The target was methionine sulfoxide reductase B from Candidatus Bathyarchaeota, a member of an enzyme family that repairs oxidized methionine.

Target sequence: MKEKKSEYKKLTKEEEEVIINKGTEPPFTGKYYLFWDKGTYICKRCKTPLYKSSSKFDSGTGWPSFSDEIPGRVNRSMDADGLRTEITCNNCGAHLGHVFTGEGPNKTDRHCVNSISIEFVPDSK

Starting minibinder, 92 residues: SRARRRRIVAALVAVAERAKEDPRAHRKFRRIMKRLFGPGQGYLPDPERLTEEDKADFRELLEAAGYPGILDEILEAFEEARRRGLKSFYDQ

A model of the two together, with the target as the first chain:
């Protein structure tokens, strides 16, 4: 549970609404839903690696989707709605989105992630 | 209802795909989606947030993406989801 200075004031209002307040970004507006470059997706807030591009797939929605996380980097909990499973960054608790069991390729999970909550880091050459 | 939802999503994906190569289309589509869903409210659209200019732009984007005439169906589906008290358009 380590946060650098533990300040989130450098988040934009849009980022705060999603990352802190657990809202969902509008579909089709994020940087990553049609983005397929090779690399790693890190937590926008704390930079912890969360997903590899190799697990990213096209879910037919307006949000980026991943079939698996980097081991141990994503927590799951019951969403406040009592129905869905929220996913958060294991290091800082940033809201990522929701996970849906068995909805990914070959019956893997579908991590439905807000682009606002993550940042892409390309593989080094 | 699932078929209608899938058709609407296909149309929106088509607009987004075309917009990858057209910065003006991308800017218009992003503005429309942000107004329609509001900040942090990405599950349940509200057509009442759109201006007439937004609707005209949305219609043009849909036509250019190969979906002429679908706008009214899209907006009606969104209004219906709100009338039913759904938490998400995608839960249907």
């Amino acid at each position: 549970m380590k946060e650098k200075k533990s300040e989130y004031k450098k988040l934009t209002k849009e980022e705060e609404e999603v990352i802190i307040n657990k809202g969902t970004e509008p579909p089709f507006t994020g940087k990553y839903y049609l983005f397929w470059d090779k690399g790693t997706y890190i937590c926008k807030r704390c930079k912890t690696p969360l997903y590899k591009s190799s697990s990213k797939f096209d879910s037919g929605t307006g949000w980026p989707s991943f079939s698996d996380e980097i081991p141990g980097r994503v927590n799951r909990s019951m969403d406040a709605d009592g129905l869905r499973t929220e996913i958060t960054c294991n290091n800082c608790g940033a809201h990522l989105g929701h996970v849906f069991t068995g909805e990914g390729p070959n019956k893997t999970d579908r991590h439905c992630v807000n682009s606002i909550s993550i940042e892409f880091v390309p593989d080094s050459k | 209802s699932r078929a209608r939802r899938r058709r609407i999503v296909a149309a929106l994906v088509a607009v987004a795909e075309r917009a990858k190569e057209d910065p003006r289309a991308h800017r218009k589509f992003r503005r429309i989606m942000k107004r329609l869903f509001g900040p942090g409210q990405g599950y349940l659209p509200d057509p009442e947030r759109l201006t007439e200019e937004d609707k005209a732009d949305f219609r043009e984007l849909l036509e250019a993406a190969g979906y002429p005439g679908i706008l009214d169906e899209i907006l009606e589906a969104f209004e219906e989801a709100r009338r039913r008290g759904l938490k998400s358009f995608y839960d249907q």

The site on the target included a loop bearing T24, P26, P27, F28, T29, Y33 and L34, the nearby helix residue E14, and a patch around T61, W63, R84, H98 and R110. All structures and binding changes here were computational predictions, not experimental observations. Each variant was made from, and compared with, the best design so far, called the baseline.

## Variant 1

The binder was changed by G40Q+G42Y, with no net effect on predicted binding. In the binder loop, G42 had made a backbone hydrogen bond with target T24, whereas tyrosine lay against target R84. Position 40 went from marginal contact to nothing steady. The new packing may have offset the lost bond. The starting design remained the baseline.

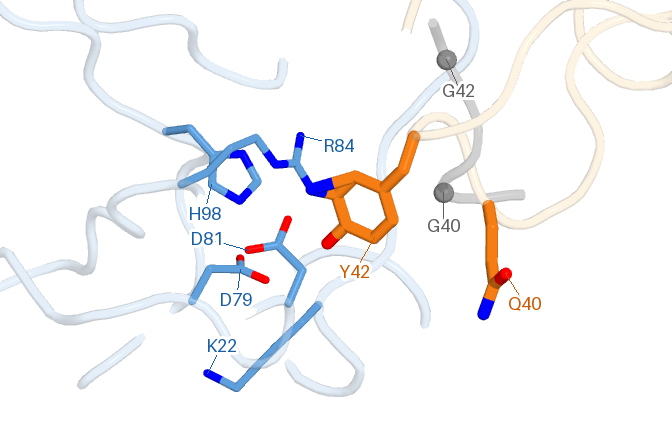
G40Q+G42Y near target K22, D79, D81, R84 and H98, with the old binder laid onto the new pose, old side chains gray, new ones orange and target residues blue. Here and below, any dashes link polar atoms that lie close in one sampled model; the description keeps to bonds found in a majority of the models.

## Variant 2

Per the model, binding after A16M moved sharply upward. The alanine in binder helix 1 had only grazed target Y33 and L34. Methionine packed against these and target F28, and binder M33 also gained contact with F28. The long, flexible nonpolar chain probably filled space that a methyl group had left open. This variant became the baseline.

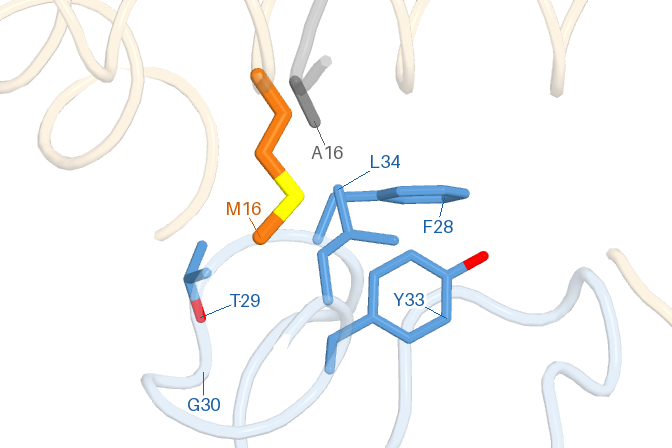
A16M beside target F28, T29, G30, Y33 and L34.

## Variant 3

By the model's reckoning, the L12F variant was a weaker binder than the baseline. Either side chain at this helix 1 position rested on target F28, but neighboring binder V13 lost its contact with that ring, perhaps through crowding. New packing of binder R30 on target T29 and binder Y43 on target R84 did not compensate, and leucine stayed.

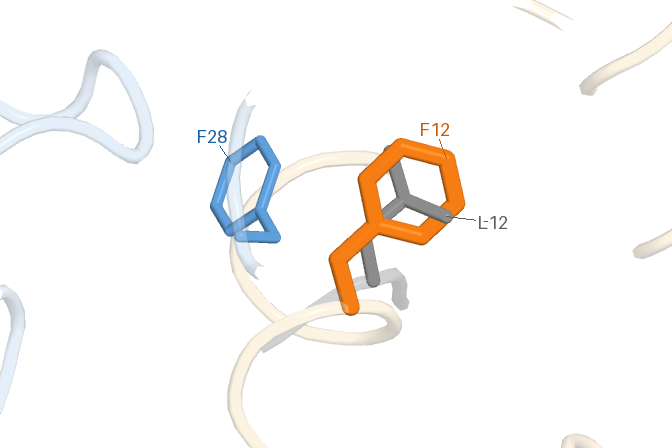
L12F beside target F28.

## Variant 4

M33Y+Y43R made predicted binding much weaker. In binder helix 2, M33 had lain across target P27, F28 and T29, while binder loop residue Y43 touched target T24. The variant could not be placed reliably, so its contacts were unknown. A rigid, hydroxyl-bearing ring may have fitted poorly where methionine could bend, but neither substitution was isolated, and neither was kept.

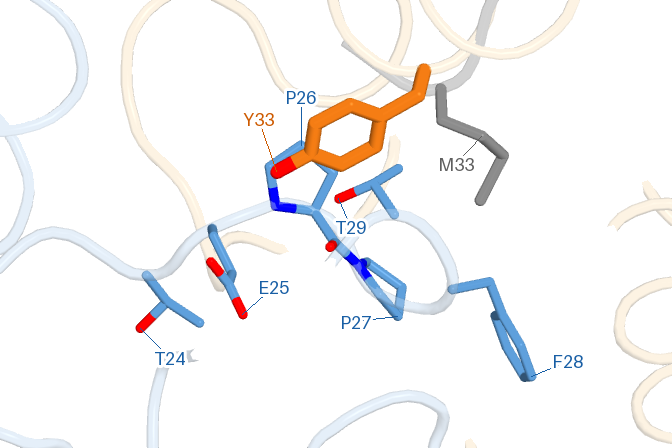
M33Y laid onto the earlier design's pose, beside target T24 through T29.

## Variant 5

The binder was changed by P39T, and a large predicted impairment followed. The loop proline had hardly reached target E17. The threonine's backbone hydrogen-bonded to target T24, but the binder shifted. Despite some new packing, binder K34 lost its salt bridge to target E14, binder F37 left target P26, and binder G42 lost its bond to T24. Proline's restricted backbone may have held the loop in shape, and it was retained.

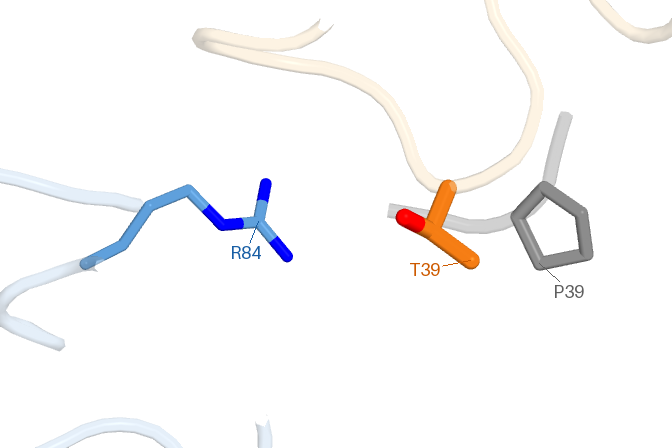
P39T with target R84, the old binder laid onto the new pose.

## Variant 6

After V13T+Y90F, modelled binding moved upward. In binder helix 1, V13 had touched target F28. Threonine, similar in size but carrying a hydroxyl, hydrogen-bonded to target Y33 and packed against Y33 and L34. Binder K20 also gained a bond to the target L34 backbone. In the binder's tail, the ring at 90 kept target F28 and W63 and exchanged T61 for P27, a nonpolar setting suited to phenylalanine. Both substitutions entered the baseline.

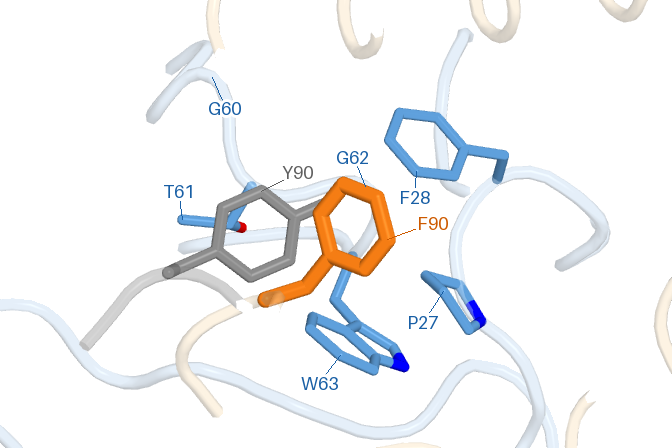
Y90F among target P27, F28, T61 and W63.

## Variant 7

The M33R+F37V+G40I variant was computed to be a far weaker binder than the baseline. Binder M33 had covered target P27 and T29, binder F37 had rested on P27, and binder G40 had bonded to the target T24 backbone. No dependable pose emerged. A charge and a shortened side chain at this largely nonpolar contact were plausible causes, as was lost glycine flexibility. The variant was dropped.

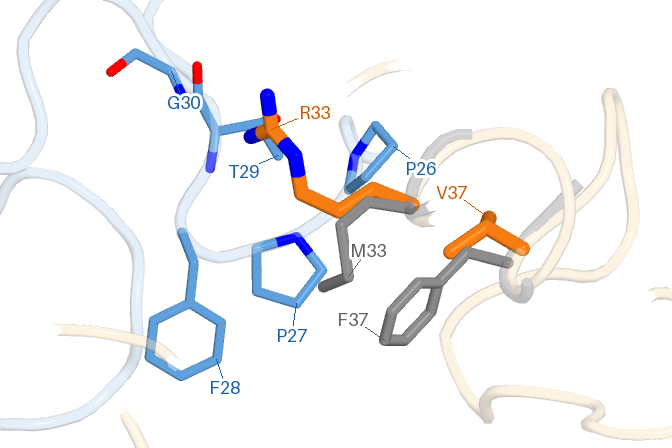
M33R+F37V laid onto the earlier design's pose, beside target P26 through G30.

## Variant 8

L12S+D91T made binding weaker in the model. Binder S12 still touched target F28, and tail residue T91 kept the backbone bond to target R110 while adding contact with target F100. Binder M33 lost target P27. Small, polar serine probably covered F28 less well than leucine, although its effect was not isolated. The baseline stood.

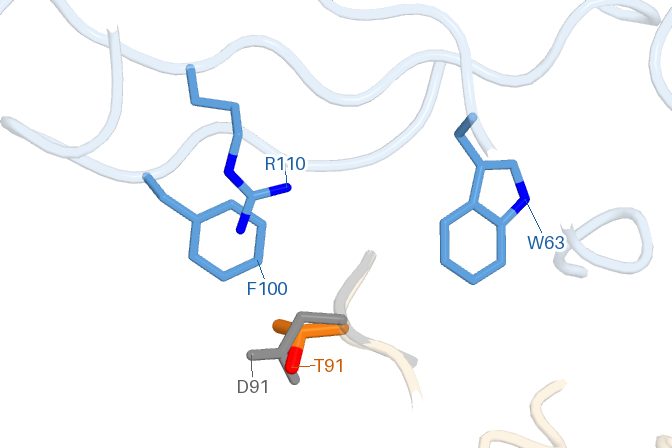
D91T near target W63, F100 and R110.

## Variant 9

The binder received R30K+D91S+Q92R, with essentially no net effect on predicted binding. Binder position 30 lost its salt bridge to target E14, and position 91 traded its bond to target R110 for packing on W63. Binder Q92 had engaged target T24, W63, R84, H98, C112 and N114, whereas arginine formed a salt bridge with target E103. That pairing may have balanced the losses. The baseline was unchanged.

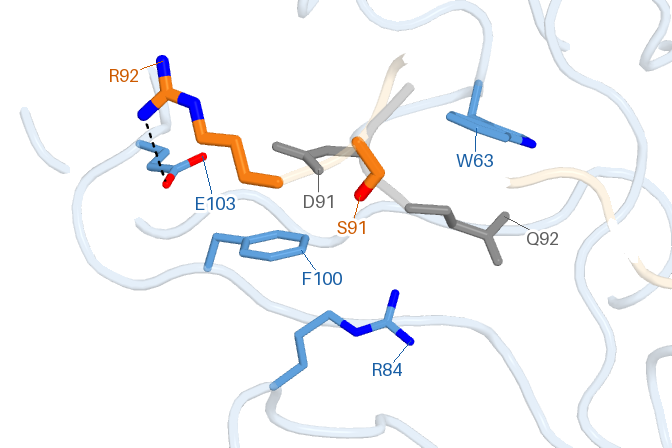
D91S+Q92R near target W63, R84, F100 and E103, the old binder laid onto the new pose.

## Variant 10

Per the model, binding after T13V moved downward. Valine returned to target F28 and could not hydrogen-bond to target Y33, and binder K20 lost its hold on target L34. Because binder F90 remained, this reversion isolated the threonine's contribution, which probably came from its hydroxyl and the way it seated helix 1. Threonine stayed.

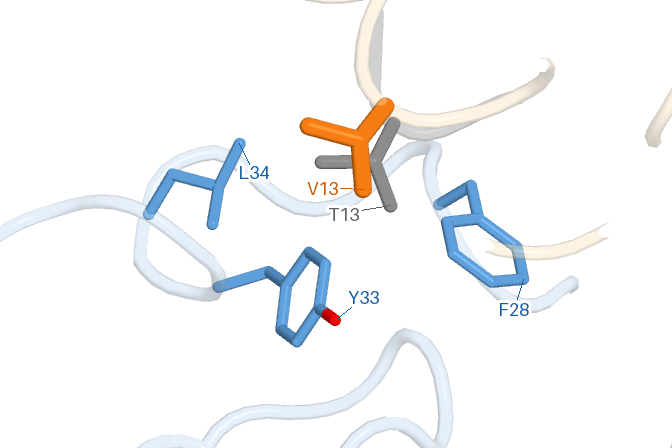
T13V beside target F28, Y33 and L34.

## Variant 11

By the model's reckoning, M16L+F37M+G40T gave a weaker binder than the baseline. Binder L16 kept target L34 and exchanged T29 for F28 and Y33, while binder M37 still met target P27. The backbone bonds from binder positions 40 and 42 to target T24 disappeared, as did some packing by binder T13 and F29. The cost could not be assigned to one substitution, and none was kept.

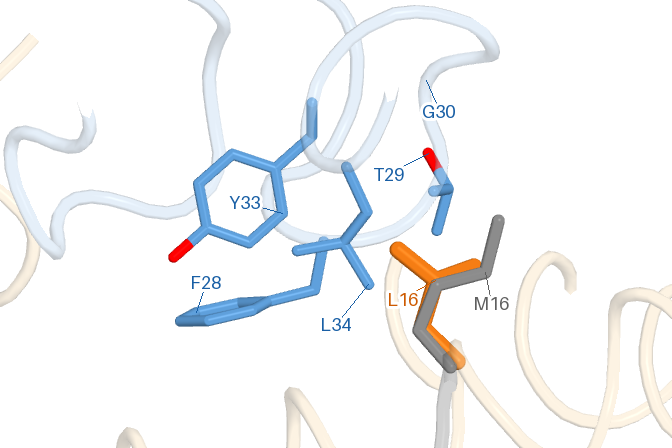
M16L beside target F28, T29, Y33 and L34.

## Variant 12

M16L+F90K made computed binding much weaker. Binder F90 had nestled among target P27, F28 and W63. Lysine instead lay against target T61 and R110, bringing positive charges together. Binder L16 held only target L34, and binder T13 lost its bond to target Y33. Lost aromatic packing and charge repulsion were likely contributors, though leucine may have shared the cost. The baseline held.

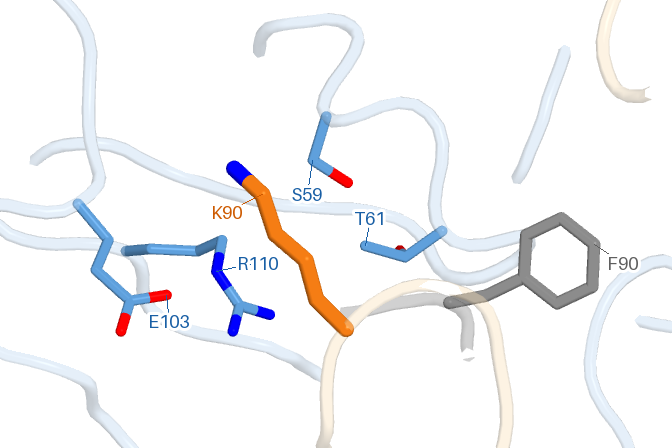
F90K near target S59, T61, E103 and R110, the old binder laid onto the new pose.

## Variant 13

The binder was changed by E17I+F90M+Q92F, and predicted binding suffered greatly. Binder position 17 still touched target L34, but the tail largely disengaged: M90 met only target T61, F92 lost glutamine's polar network, and D91 lost its bond to target R110. Binder Y43 gained target W63 and H98. Since variant 9 had tolerated replacing Q92, suspicion fell on losing the ring at 90, without proof. Nothing was carried forward.

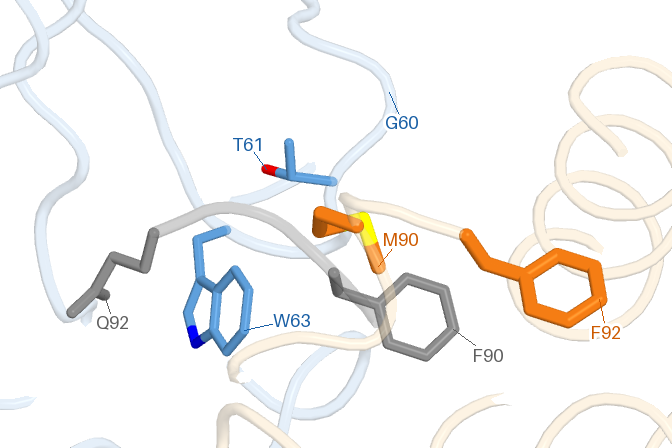
F90M+Q92F near target G60, T61 and W63, the old binder laid onto the new pose.

## Variant 14

After E17L+Q41Y, modelled binding moved downward. Binder L17 kept target L34. Binder Q41 had only brushed target T24, whereas tyrosine spread over target E17 and G23 through P26, with a backbone bond to T24. Meanwhile binder T13 lost packing on target Y33 and L34, and binder M16 exchanged target T29 for Y33. The added loop contact may have unseated helix 1. The variant was set aside.

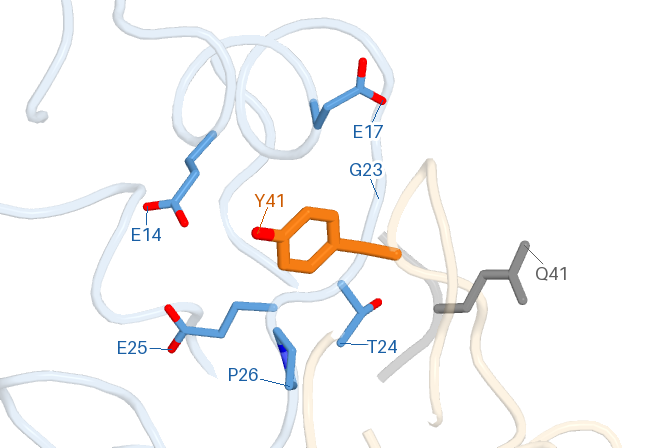
Q41Y among target E14, E17 and G23 through P26.

## Variant 15

The F29Y+G42D variant was predicted to be a weaker binder than the baseline. In binder helix 2, Y29 stayed on target F28 and hydrogen-bonded to its backbone, but left target T29. Binder D42 lost glycine's bond to target T24, and binder M33 lost target P27. The new bond may not have repaid the lost packing and the removal of water from the hydroxyl. The baseline remained.

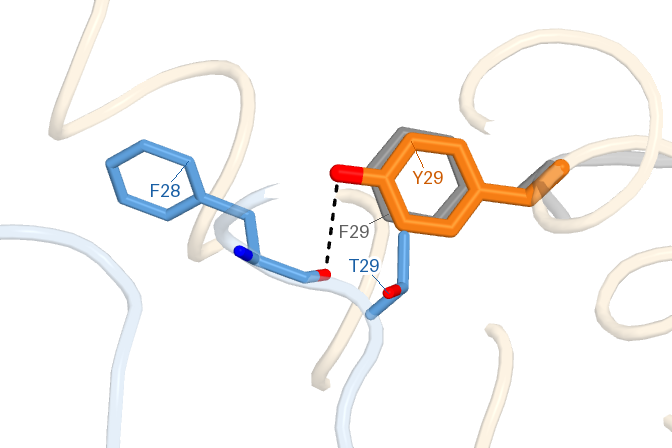
F29Y beside target F28 and T29.

## Variant 16

D22S+G42D made predicted binding no different overall. Binder loop position 22 had no lasting target contact either way. Binder D42 again lost the bond to target T24, while binder H26 gained one to the target T29 backbone. Tolerance of G42D here pointed to F29Y as the liability in variant 15, unless D22S was compensating. Neither substitution was adopted.

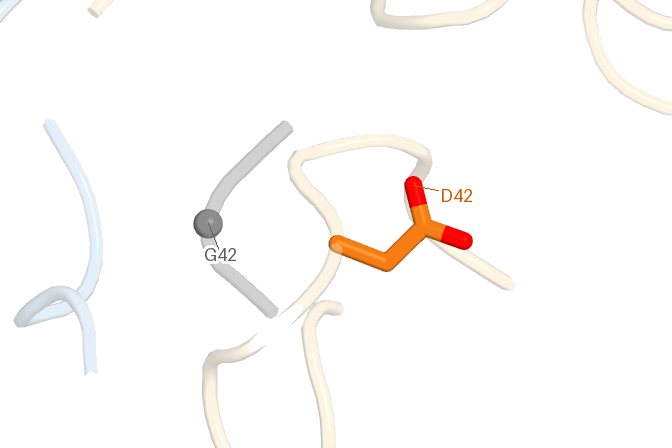
G42D with the old binder laid onto the new pose and no target residue near enough to draw.

## Variant 17

The binder was changed by R30L+M33F+G40Y, and a predicted impairment followed. Binder L30 touched target T29 but lacked arginine's salt bridge to target E14. Binder F33 added target F28, and binder Y40 added target E14 and E17 while keeping the backbone bond to T24. However, binder M16 and F29 both lost target T29. The added bulk may have displaced existing packing. The baseline was retained.

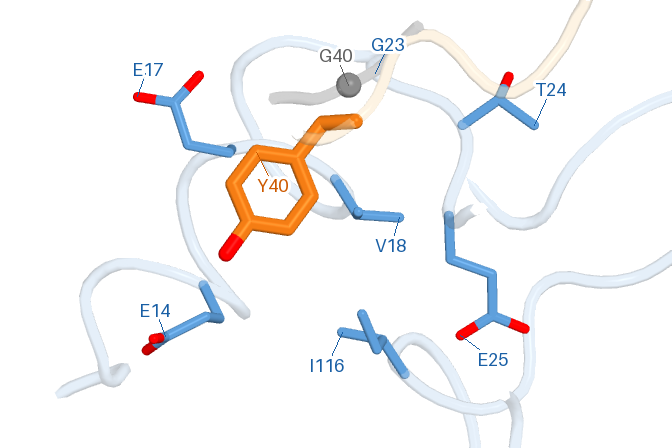
G40Y near target E14, E17, G23, T24 and E25.

## Variant 18

Per the model, binding after L12F+R30Y+Q41P moved upward. In binder helix 2, Y30 replaced the salt bridge to target E14 with a hydrogen bond and packed against target E14, P26 and T29. Binder H26 gained a bond to the T29 backbone, and binder K34 reached P26. Binder F12 stayed on target F28, binder P41 made no lasting contact, and binder G40 and G42 lost their bonds to target T24.

Tyrosine's combination of ring and hydroxyl offered a plausible explanation, particularly as L12F alone had fared worse on an earlier baseline, but the credit could not be separated. All three substitutions were kept.

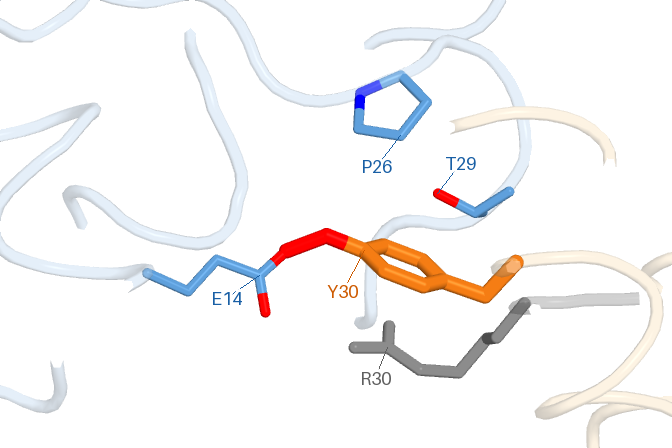
R30Y beside target E14, P26 and T29.

## Final design

Variant 18 was the best overall. It carried L12F+V13T+A16M+R30Y+Q41P+Y90F, had a confidently modelled interface, and was predicted to bind far better than the start.

Final sequence: SRARRRRIVAAFTAVMERAKEDPRAHRKFYRIMKRLFGPGPGYLPDPERLTEEDKADFRELLEAAGYPGILDEILEAFEEARRRGLKSFFDQ

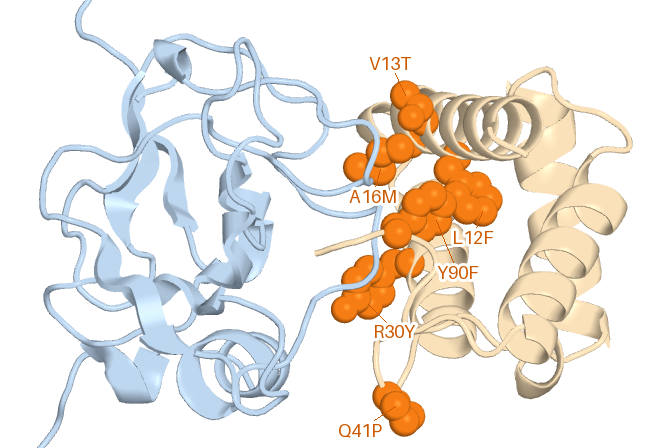
The final complex, with the target pale blue, the binder pale orange and side chains that differ from the start as orange spheres.

The predictions favored close, mostly nonpolar coverage of the target loop from P26 to L34. On binder helix 1, the clearest preferences were methionine over alanine at 16, reaching target F28 and L34, and threonine over valine at 13, bonding to target Y33. Binder position 12 suited a hydrophobic side chain against F28, with phenylalanine succeeding only alongside other substitutions.

On binder helix 2, the favored set was F29, M33 and F37 over target P27 through T29, with tyrosine at 30 bonding to target E14. In the tail, it was an aromatic ring at 90 against target F28 and W63, followed by a polar side chain at 92. These preferences rested on combined substitutions and were less certain.

The predictions disfavored replacing binder P39 with threonine, as well as variants with a charge or ring at 33, lysine or methionine at 90, serine at 12 or tyrosine at 29. Backbone bonds from the binder loop to target T24 appeared dispensable, and extra loop contacts brought no predicted gain when the helices lost packing.